The binder covers a largely helical surface of its target, where methionine and isoleucine side chains lie among lysines, an arginine and several uncharged polar residues. The target is glutamyl-tRNA amidotransferase from the Terrabacteria group, possibly a single domain of it, and the binder is a 93-residue minibinder that meets it with its first two helices.

Target sequence: MALTDMILSDMTKAMKNQEKFELSVLRMLKSALQMEKINLKHDLSDEEAMVVIKRQVKQRKDSINEYEKYGKTSEVENLNNEISILSKYLPEEISEDQINAALDDIFAELKPESMKDMGRVMKEATSRLGAGADGSLLSQLVRNRLNK

Starting binder sequence: SMRRALQLYFALENLFIEPIADLLEEYPSPESRELFLSIYEKIEKVDEEYIEKLAQTGDLAVLREGIEAMLEVTADVPEFEDVRRRVRSLMNQ

A model of the two together, with the target as the first chain:
Amino acid sequence: MALTDMILSDMTKAMKNQEKFELSVLRMLKSALQMEKINLKHDLSDEEAMVVIKRQVKQRKDSINEYEKYGKTSEVENLNNEISILSKYLPEEISEDQINAALDDIFAELKPESMKDMGRVMKEATSRLGAGADGSLLSQLVRNRLNK
Amino acid sequence: SMRRALQLYFALENLFIEPIADLLEEYPSPESRELFLSIYEKIEKVDEEYIEKLAQTGDLAVLREGIEAMLEVTADVPEFEDVRRRVRSLMNQ
Repeated sequence: MALTDMILSDMTKAMKNQEKFELSVLRMLKSALQMEKINLKHDLSDEEAMVVIKRQVKQRKDSINEYEKYGKTSEVENLNNEISILSKYLPEEISEDQINAALDDIFAELKPESMKDMGRVMKEATSRLGAGADGSLLSQLVRNRLNK
Repeated sequence: SMRRALQLYFALENLFIEPIADLLEEYPSPESRELFLSIYEKIEKVDEEYIEKLAQTGDLAVLREGIEAMLEVTADVPEFEDVRRRVRSLMNQ
């Protein structure tokens, strides 16, 4: 079942169960997904949908940082609840320690020698770690190892 | 702009969707639930037809057609009379 289908199904369940807050959050997500589908001119893959969801989460985390500066605790609580609902559709975040553990194994197996091997290493790391790994952090850690 | 037209579409659509959960809670009979859930489903079908057309054209006439379809979906439902009145007022601005 595609991620977008699951989100629509959860919206219907929220409506049926009068979960007004969850429904409101999922409707904002649906709107964002539809905007992205229009921009890309095709149905979203699960990976493309996750990019949209991650963006929605990041926007709310940025807003929390601002509201915390001004003691807006009620607004922060609401944003954290929205993030919790959105994060249901994302894999758990993979820590730097978990990334490094996977890279230890990959480097022992592939024995890459230089930045020429960057593509090979990144392909294997992404395959093992999946969408939960921060791509920027992963590529930085890989690059650091290759440039020893 | 196309982005602003879509934002306006979603804002107006929300006026129809937002009260549905309250109505389901207020009128729990199976008959009322079937009615209000069918309205929700019909509005989602309007979205399927009109959001893509609006994105392709950026035309506020397409926006009006989509919102008119929602007015028609709710036309015989008294609980939506205030929503319909408010939407018509906003559309005449």

All structures and binding effects described here come from computation, not experiment. Each mutant is built from, and compared with, the parent sequence, meaning the best design up to that point.

We would call the mutant combining L24→H and E44→F a large loss for predicted binding. In the parent, binder L24 on helix 1 rests against target M15 and Q18, and binder E44 on helix 2 forms a salt bridge with target K30. The mutant cannot be placed reliably on the target. Losing either a nonpolar contact or a charge pair could be responsible, and the two effects cannot be separated. Neither substitution is kept.

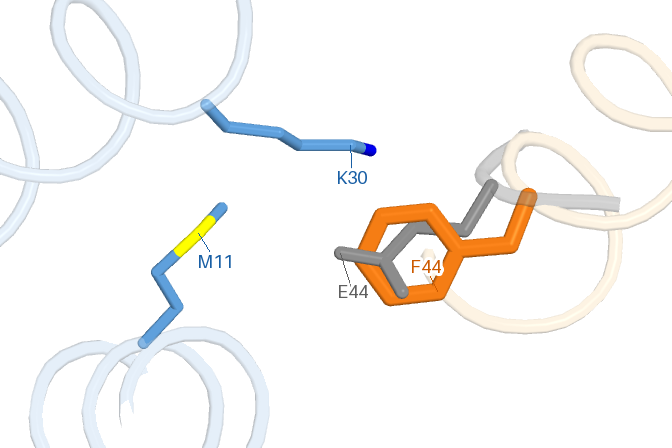
E44→F near target M11 and K30, with the mutant overlaid on the parent's pose (old side chain gray, new side chain orange, target residues blue). These views use one predicted model apiece and draw its polar contacts as dashes; the discussion ignores those that don't recur across predictions.

One would expect the mutant carrying E25→D and L37→E to bind more weakly than the parent sequence. On helix 1, the shorter D25 gives up a salt bridge with target K20 and only grazes target Q18. On helix 2, E37 still touches target K16 but also brings an acidic side chain against the target's nonpolar M15. Either change could account for the decline, and both are discarded.

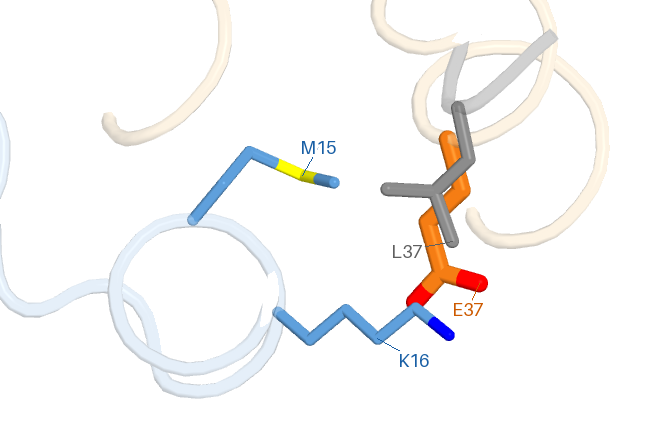
L37→E beside target M15 and K16.

Consider D22→P, in helix 1. Relative to the parent sequence, predicted affinity is lowered. Proline remains against target K20 but cannot form the aspartate's salt bridge, and it may also distort the helix. Target R27 loses its hydrogen bond to binder N14 while gaining a salt bridge with binder E44. The parent keeps D22.

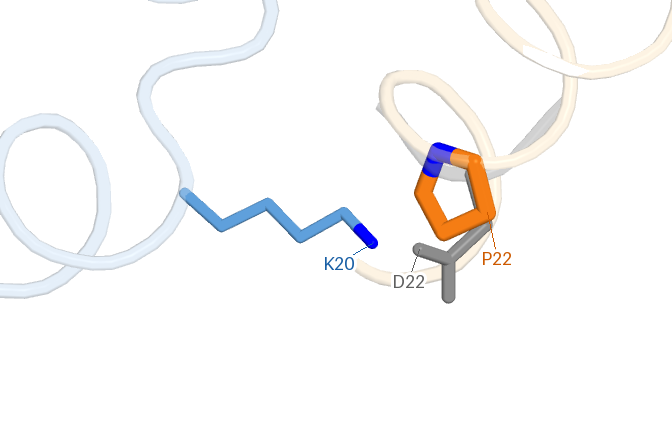
D22→P beside target K20.

For L37→Y, modelled binding deteriorates sharply relative to the parent sequence. The binder's leucine lies against target K16, whereas the tyrosine mutant has no dependable bound arrangement from which to read contacts. A large aromatic ring may not fit the space that leucine occupies, and L37 is retained.

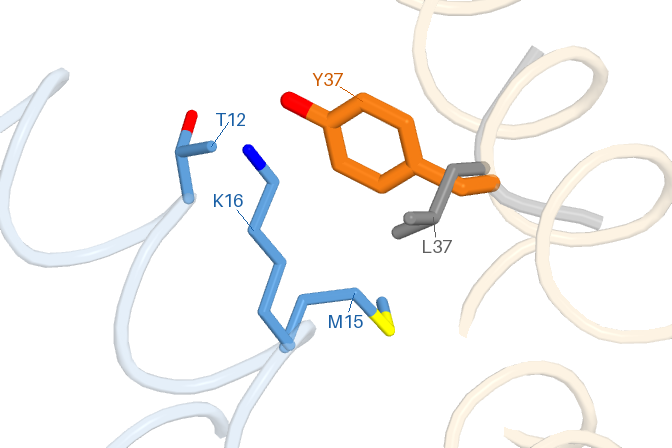
L37→Y with target T12, M15 and K16.

We would call E44→D a major setback for predicted binding. Both acids form a salt bridge with target K30, so the contacts do not explain the loss. Aspartate is one methylene shorter and might reach the lysine only with poorer geometry. The parent keeps its glutamate.

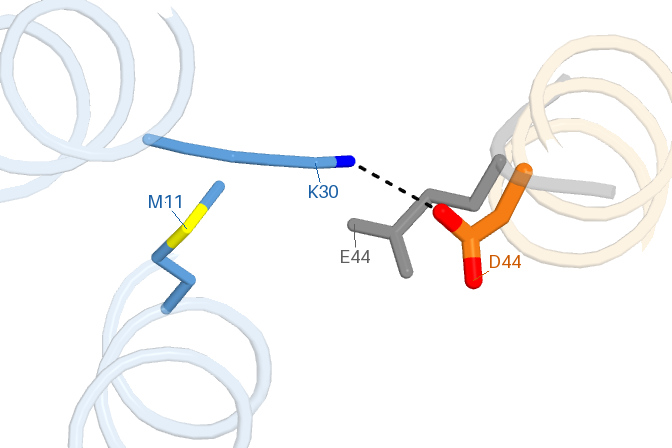
E44→D with target M11 and K30.

One would expect the R33→L mutant to bind far more weakly than the parent sequence. Binder R33, on helix 2, donates a hydrogen bond to the backbone of target K16. Leucine touches the same residue but has no side-chain donor. A new contact between binder L37 and target M15 apparently does not compensate, which suggests that the polar link matters more here than added nonpolar contact. R33 stays.

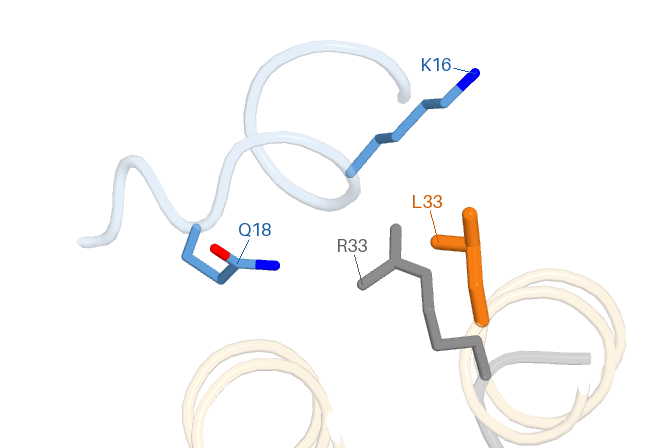
R33→L near target K16 and Q18.

Consider E18→Q together with E52→D. Predicted affinity is raised over that of the parent sequence. Binder position 18, on helix 1, has no persistent target contact before or after. On helix 2, E52 also has none, but D52 forms a salt bridge with target K37, despite lying near the like charge of target D43. Elsewhere, binder R3 gains a hydrogen bond to target N39, and binder L6 and Q7 meet target Q34 and M35, respectively. The salt bridge is a plausible contributor, although neither substitution is tested alone. Both enter the parent sequence.

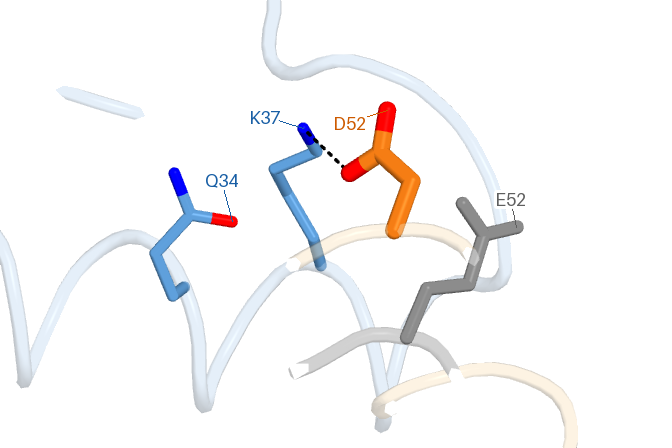
E52→D with target Q34 and K37.

For Y40→W, on helix 2, computed binding is essentially unchanged from the parent sequence. Tyrosine covers target T12 and M15, while tryptophan covers target M11 and M15. Binder D47 gains a hydrogen bond to target Q34, and binder I51 and L54 reach target I38, but the recently acquired contacts of binder R3, L6 and Q7 disappear. Either aromatic ring seems to suit this methionine-lined patch, and Y40 remains.

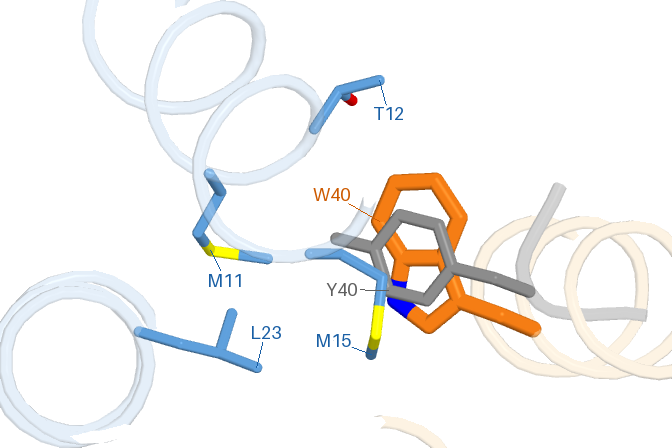
Y40→W among target M11, T12, M15 and L23.

We would call I51→E neutral for predicted binding. The glutamate, on helix 2, preserves the isoleucine's contact with target Q34 and adds a salt bridge to target K37. Binder E44, D47 and L54 gain contacts as binder R3, L6 and Q7 lose them. The new charge pair may add little because that lysine already has a partner in binder D52. The substitution is not carried forward.

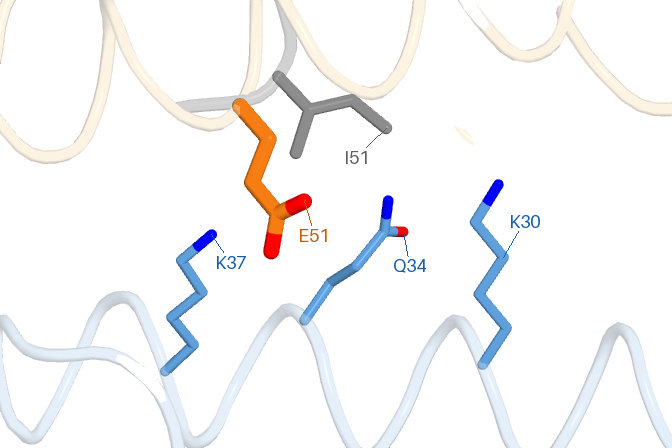
I51→E with target K30, Q34 and K37.

One would expect the L37→T mutant to bind much more weakly than the parent sequence. Threonine still touches target K16, and binder E41 gains a salt bridge to that lysine, so the contacts offer no clear cause. Threonine is smaller, more polar and less favorable in a helix. Taken with the glutamate and tyrosine mutants, this suggests a preference for leucine's size and nonpolar character, and L37 is kept.

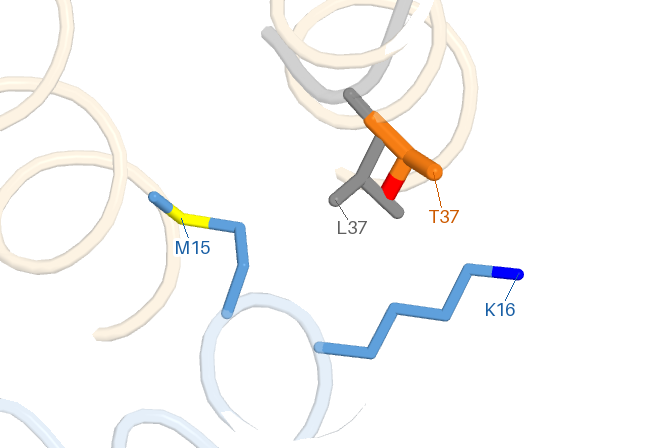
L37→T beside target M15 and K16.

Consider G58→M, in a binder loop. Relative to the parent sequence, modelled affinity is raised. Glycine makes no lasting contact, whereas methionine lies across target I38 and K41, probably burying the isoleucine and the aliphatic stem of the lysine. Binder E13 and E44 gain salt bridges with target K30 and R27, respectively, and binder D47 gains a hydrogen bond to target Q34. The added contacts of binder R3, L6 and Q7 are lost. M58 joins the parent sequence.

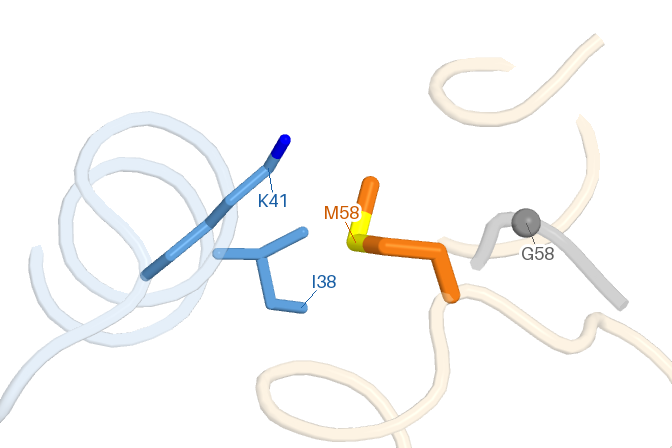
G58→M with target I38 and K41, the earlier binder overlaid on the mutant's pose.

For N14→D, on helix 1, predicted binding deteriorates relative to the parent sequence. In this parent the asparagine only brushes target R27, and aspartate turns that contact into a salt bridge, which does not explain a loss. Since binder E13 and E44 already engage the arginine, another acid may cost more in repulsion and desolvation than it returns. N14 is retained.

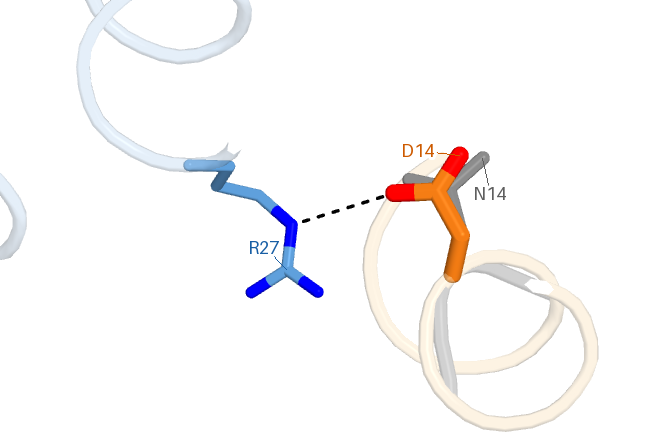
N14→D beside target R27.

We would call Y40→L a heavy loss for computed binding. The parent's tyrosine sits against target T12 and M15, but the leucine mutant yields no trustworthy placement on the target. Given that tryptophan is tolerated, the position appears to need a broad aromatic face that a smaller aliphatic side chain cannot supply. The parent is unchanged.

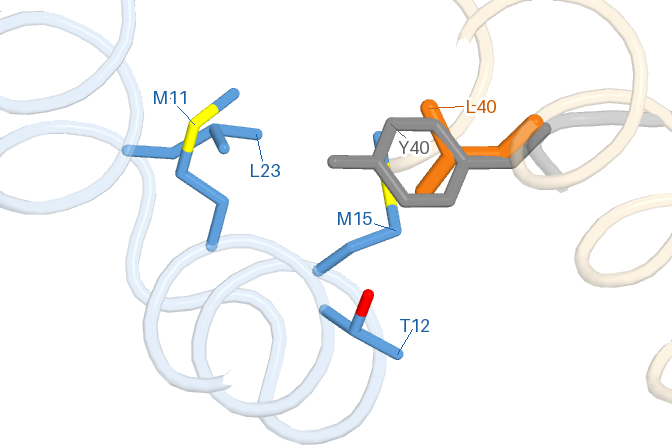
Y40→L among target M11, T12, M15 and L23, with the mutant overlaid on the parent's pose.

One would expect the I17→R mutant to bind less tightly than the parent sequence. Both side chains extend from helix 1 to lie along target R27, but arginine also places a positive charge near target K30. The salt bridges from binder E13 to target K30 and from binder E44 to target R27 are lost. A cation here probably disturbs the surrounding charge network, and I17 stays.

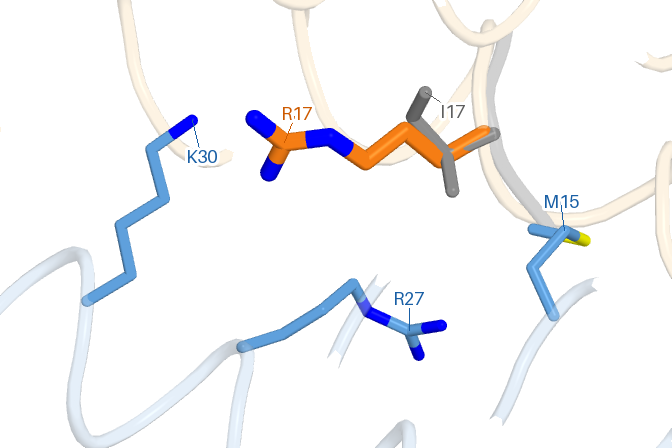
I17→R with target M15, R27 and K30.

Consider F10→Q, also in helix 1. Predicted affinity rises above that of the parent sequence. Phenylalanine leans on target S31, Q34 and M35. Glutamine stays against target S31 and forms hydrogen bonds to its backbone and to target Q34, while binder I51 gains contact with target K37. This polar stretch of the target appears better matched by an amide than by a ring with no donor or acceptor. Q10 is adopted into the parent sequence.

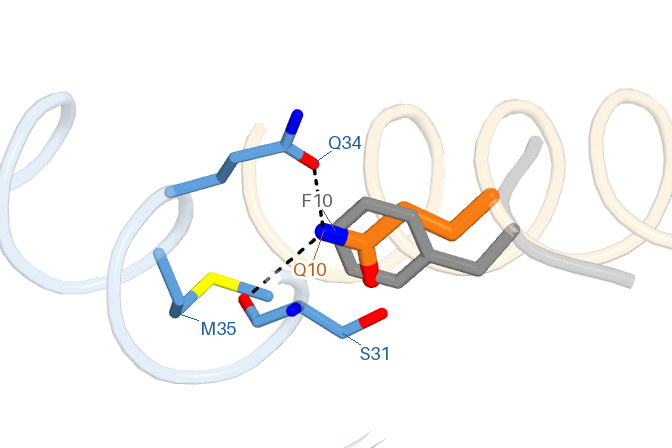
F10→Q with target S31, Q34 and M35.

For Y40→L, now made in the parent sequence that carries Q10, modelled binding deteriorates. This time the complex can be modelled: leucine keeps the tyrosine's contact with target M15 but not with target T12, and binder L24 loses touch with target Q18. The reduced coverage supports the inference that position 40 needs a large ring. Y40 is again retained.

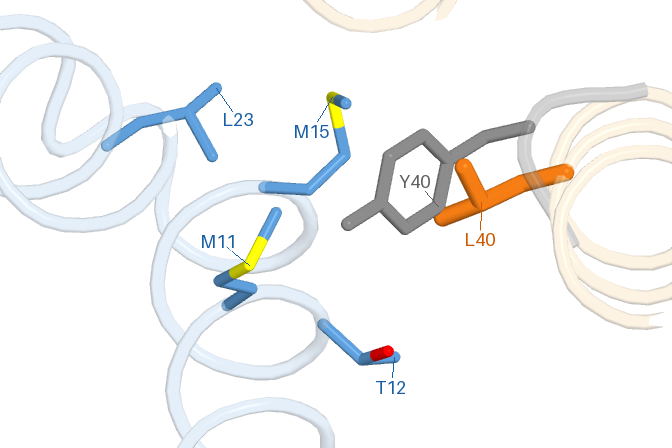
Y40→L among target M11, T12, M15 and L23.

We would call the mutant with I20→N and D47→V a severe loss for predicted binding. On helix 1, N20 still meets target M15, but sets a polar amide against a nonpolar side chain. On helix 2, V47 forfeits the salt bridge with target K30 and the hydrogen bond to target Q34, and scarcely reaches either. Binder A21, L24 and I51 also lose contacts, although binder E48 gains one with target L8. Both substitutions look chemically mismatched, so neither can be singled out, and both are dropped.

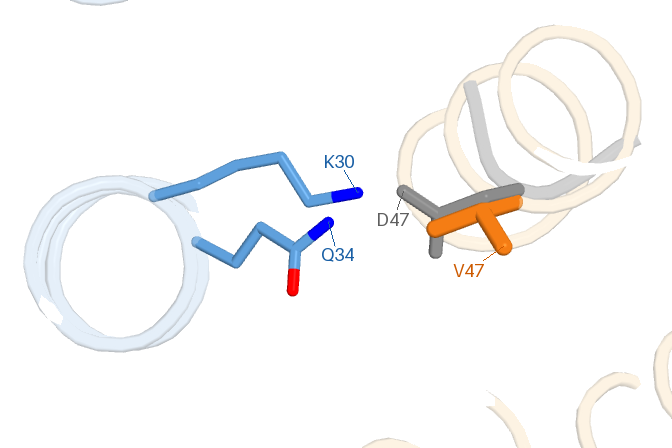
D47→V with target K30 and Q34.

One would expect the mutant with V46→I and A55→L, both on helix 2, to bind about as tightly as the parent sequence. Binder position 46 has no stable target contact in either form. Binder A55 only skims target K37, I38 and K41, whereas leucine settles against them and against target H42. Meanwhile binder I51 loses its contact with target K37, which may offset the added packing. Neither substitution is kept.

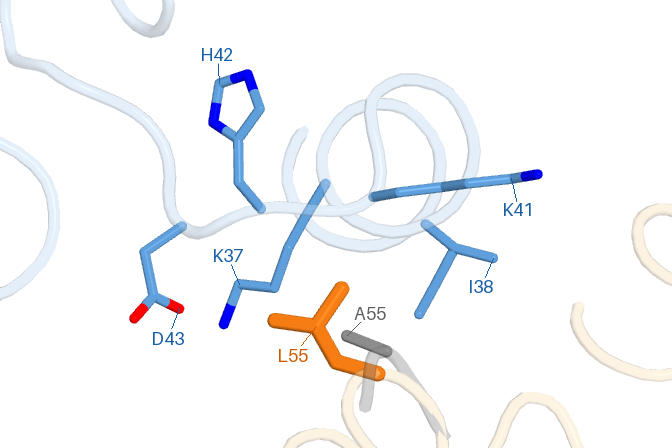
A55→L with target K37, I38, K41, H42 and D43.

The best design overall carries F10→Q, E18→Q, E52→D and G58→M. It is predicted to bind far better than the starting design, and its interface is modelled with confidence.

Final binder sequence: SMRRALQLYQALENLFIQPIADLLEEYPSPESRELFLSIYEKIEKVDEEYIDKLAQTMDLAVLREGIEAMLEVTADVPEFEDVRRRVRSLMNQ

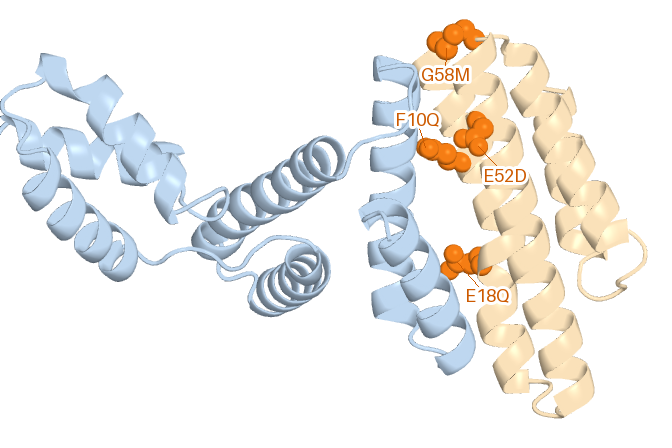
The whole final complex, with the target in pale blue, the binder in pale orange and the side chains that differ from the start as orange spheres.

Taken together, the predictions favor a binder that follows the changing chemistry of this surface. Around target T12, M15 and K16, they favor an aromatic ring at binder position 40, leucine at 37 and a hydrogen-bonding arginine at 33. Nonpolar I20 and L24 complete this patch of the binder, though each is changed only in a double mutant. The target's basic residues are met by acids: binder D22 and E25 face target K20, binder E13, E44 and D47 engage the target's R27 and K30 pair, and binder D52 reaches target K37. A polar amide is preferred at binder position 10, opposite target S31 and Q34, and a long nonpolar side chain at 58, over target I38 and K41.

The predictions disfavor shortening binder E44, replacing the ring at 40 with leucine, and placing a bulky or polar residue at 37, proline at 22 or a positive charge at 17. They also caution against adding acids opposite target charges that are already paired, since a new salt bridge leaves predicted binding about the same at binder position 51 and weakens it at 14.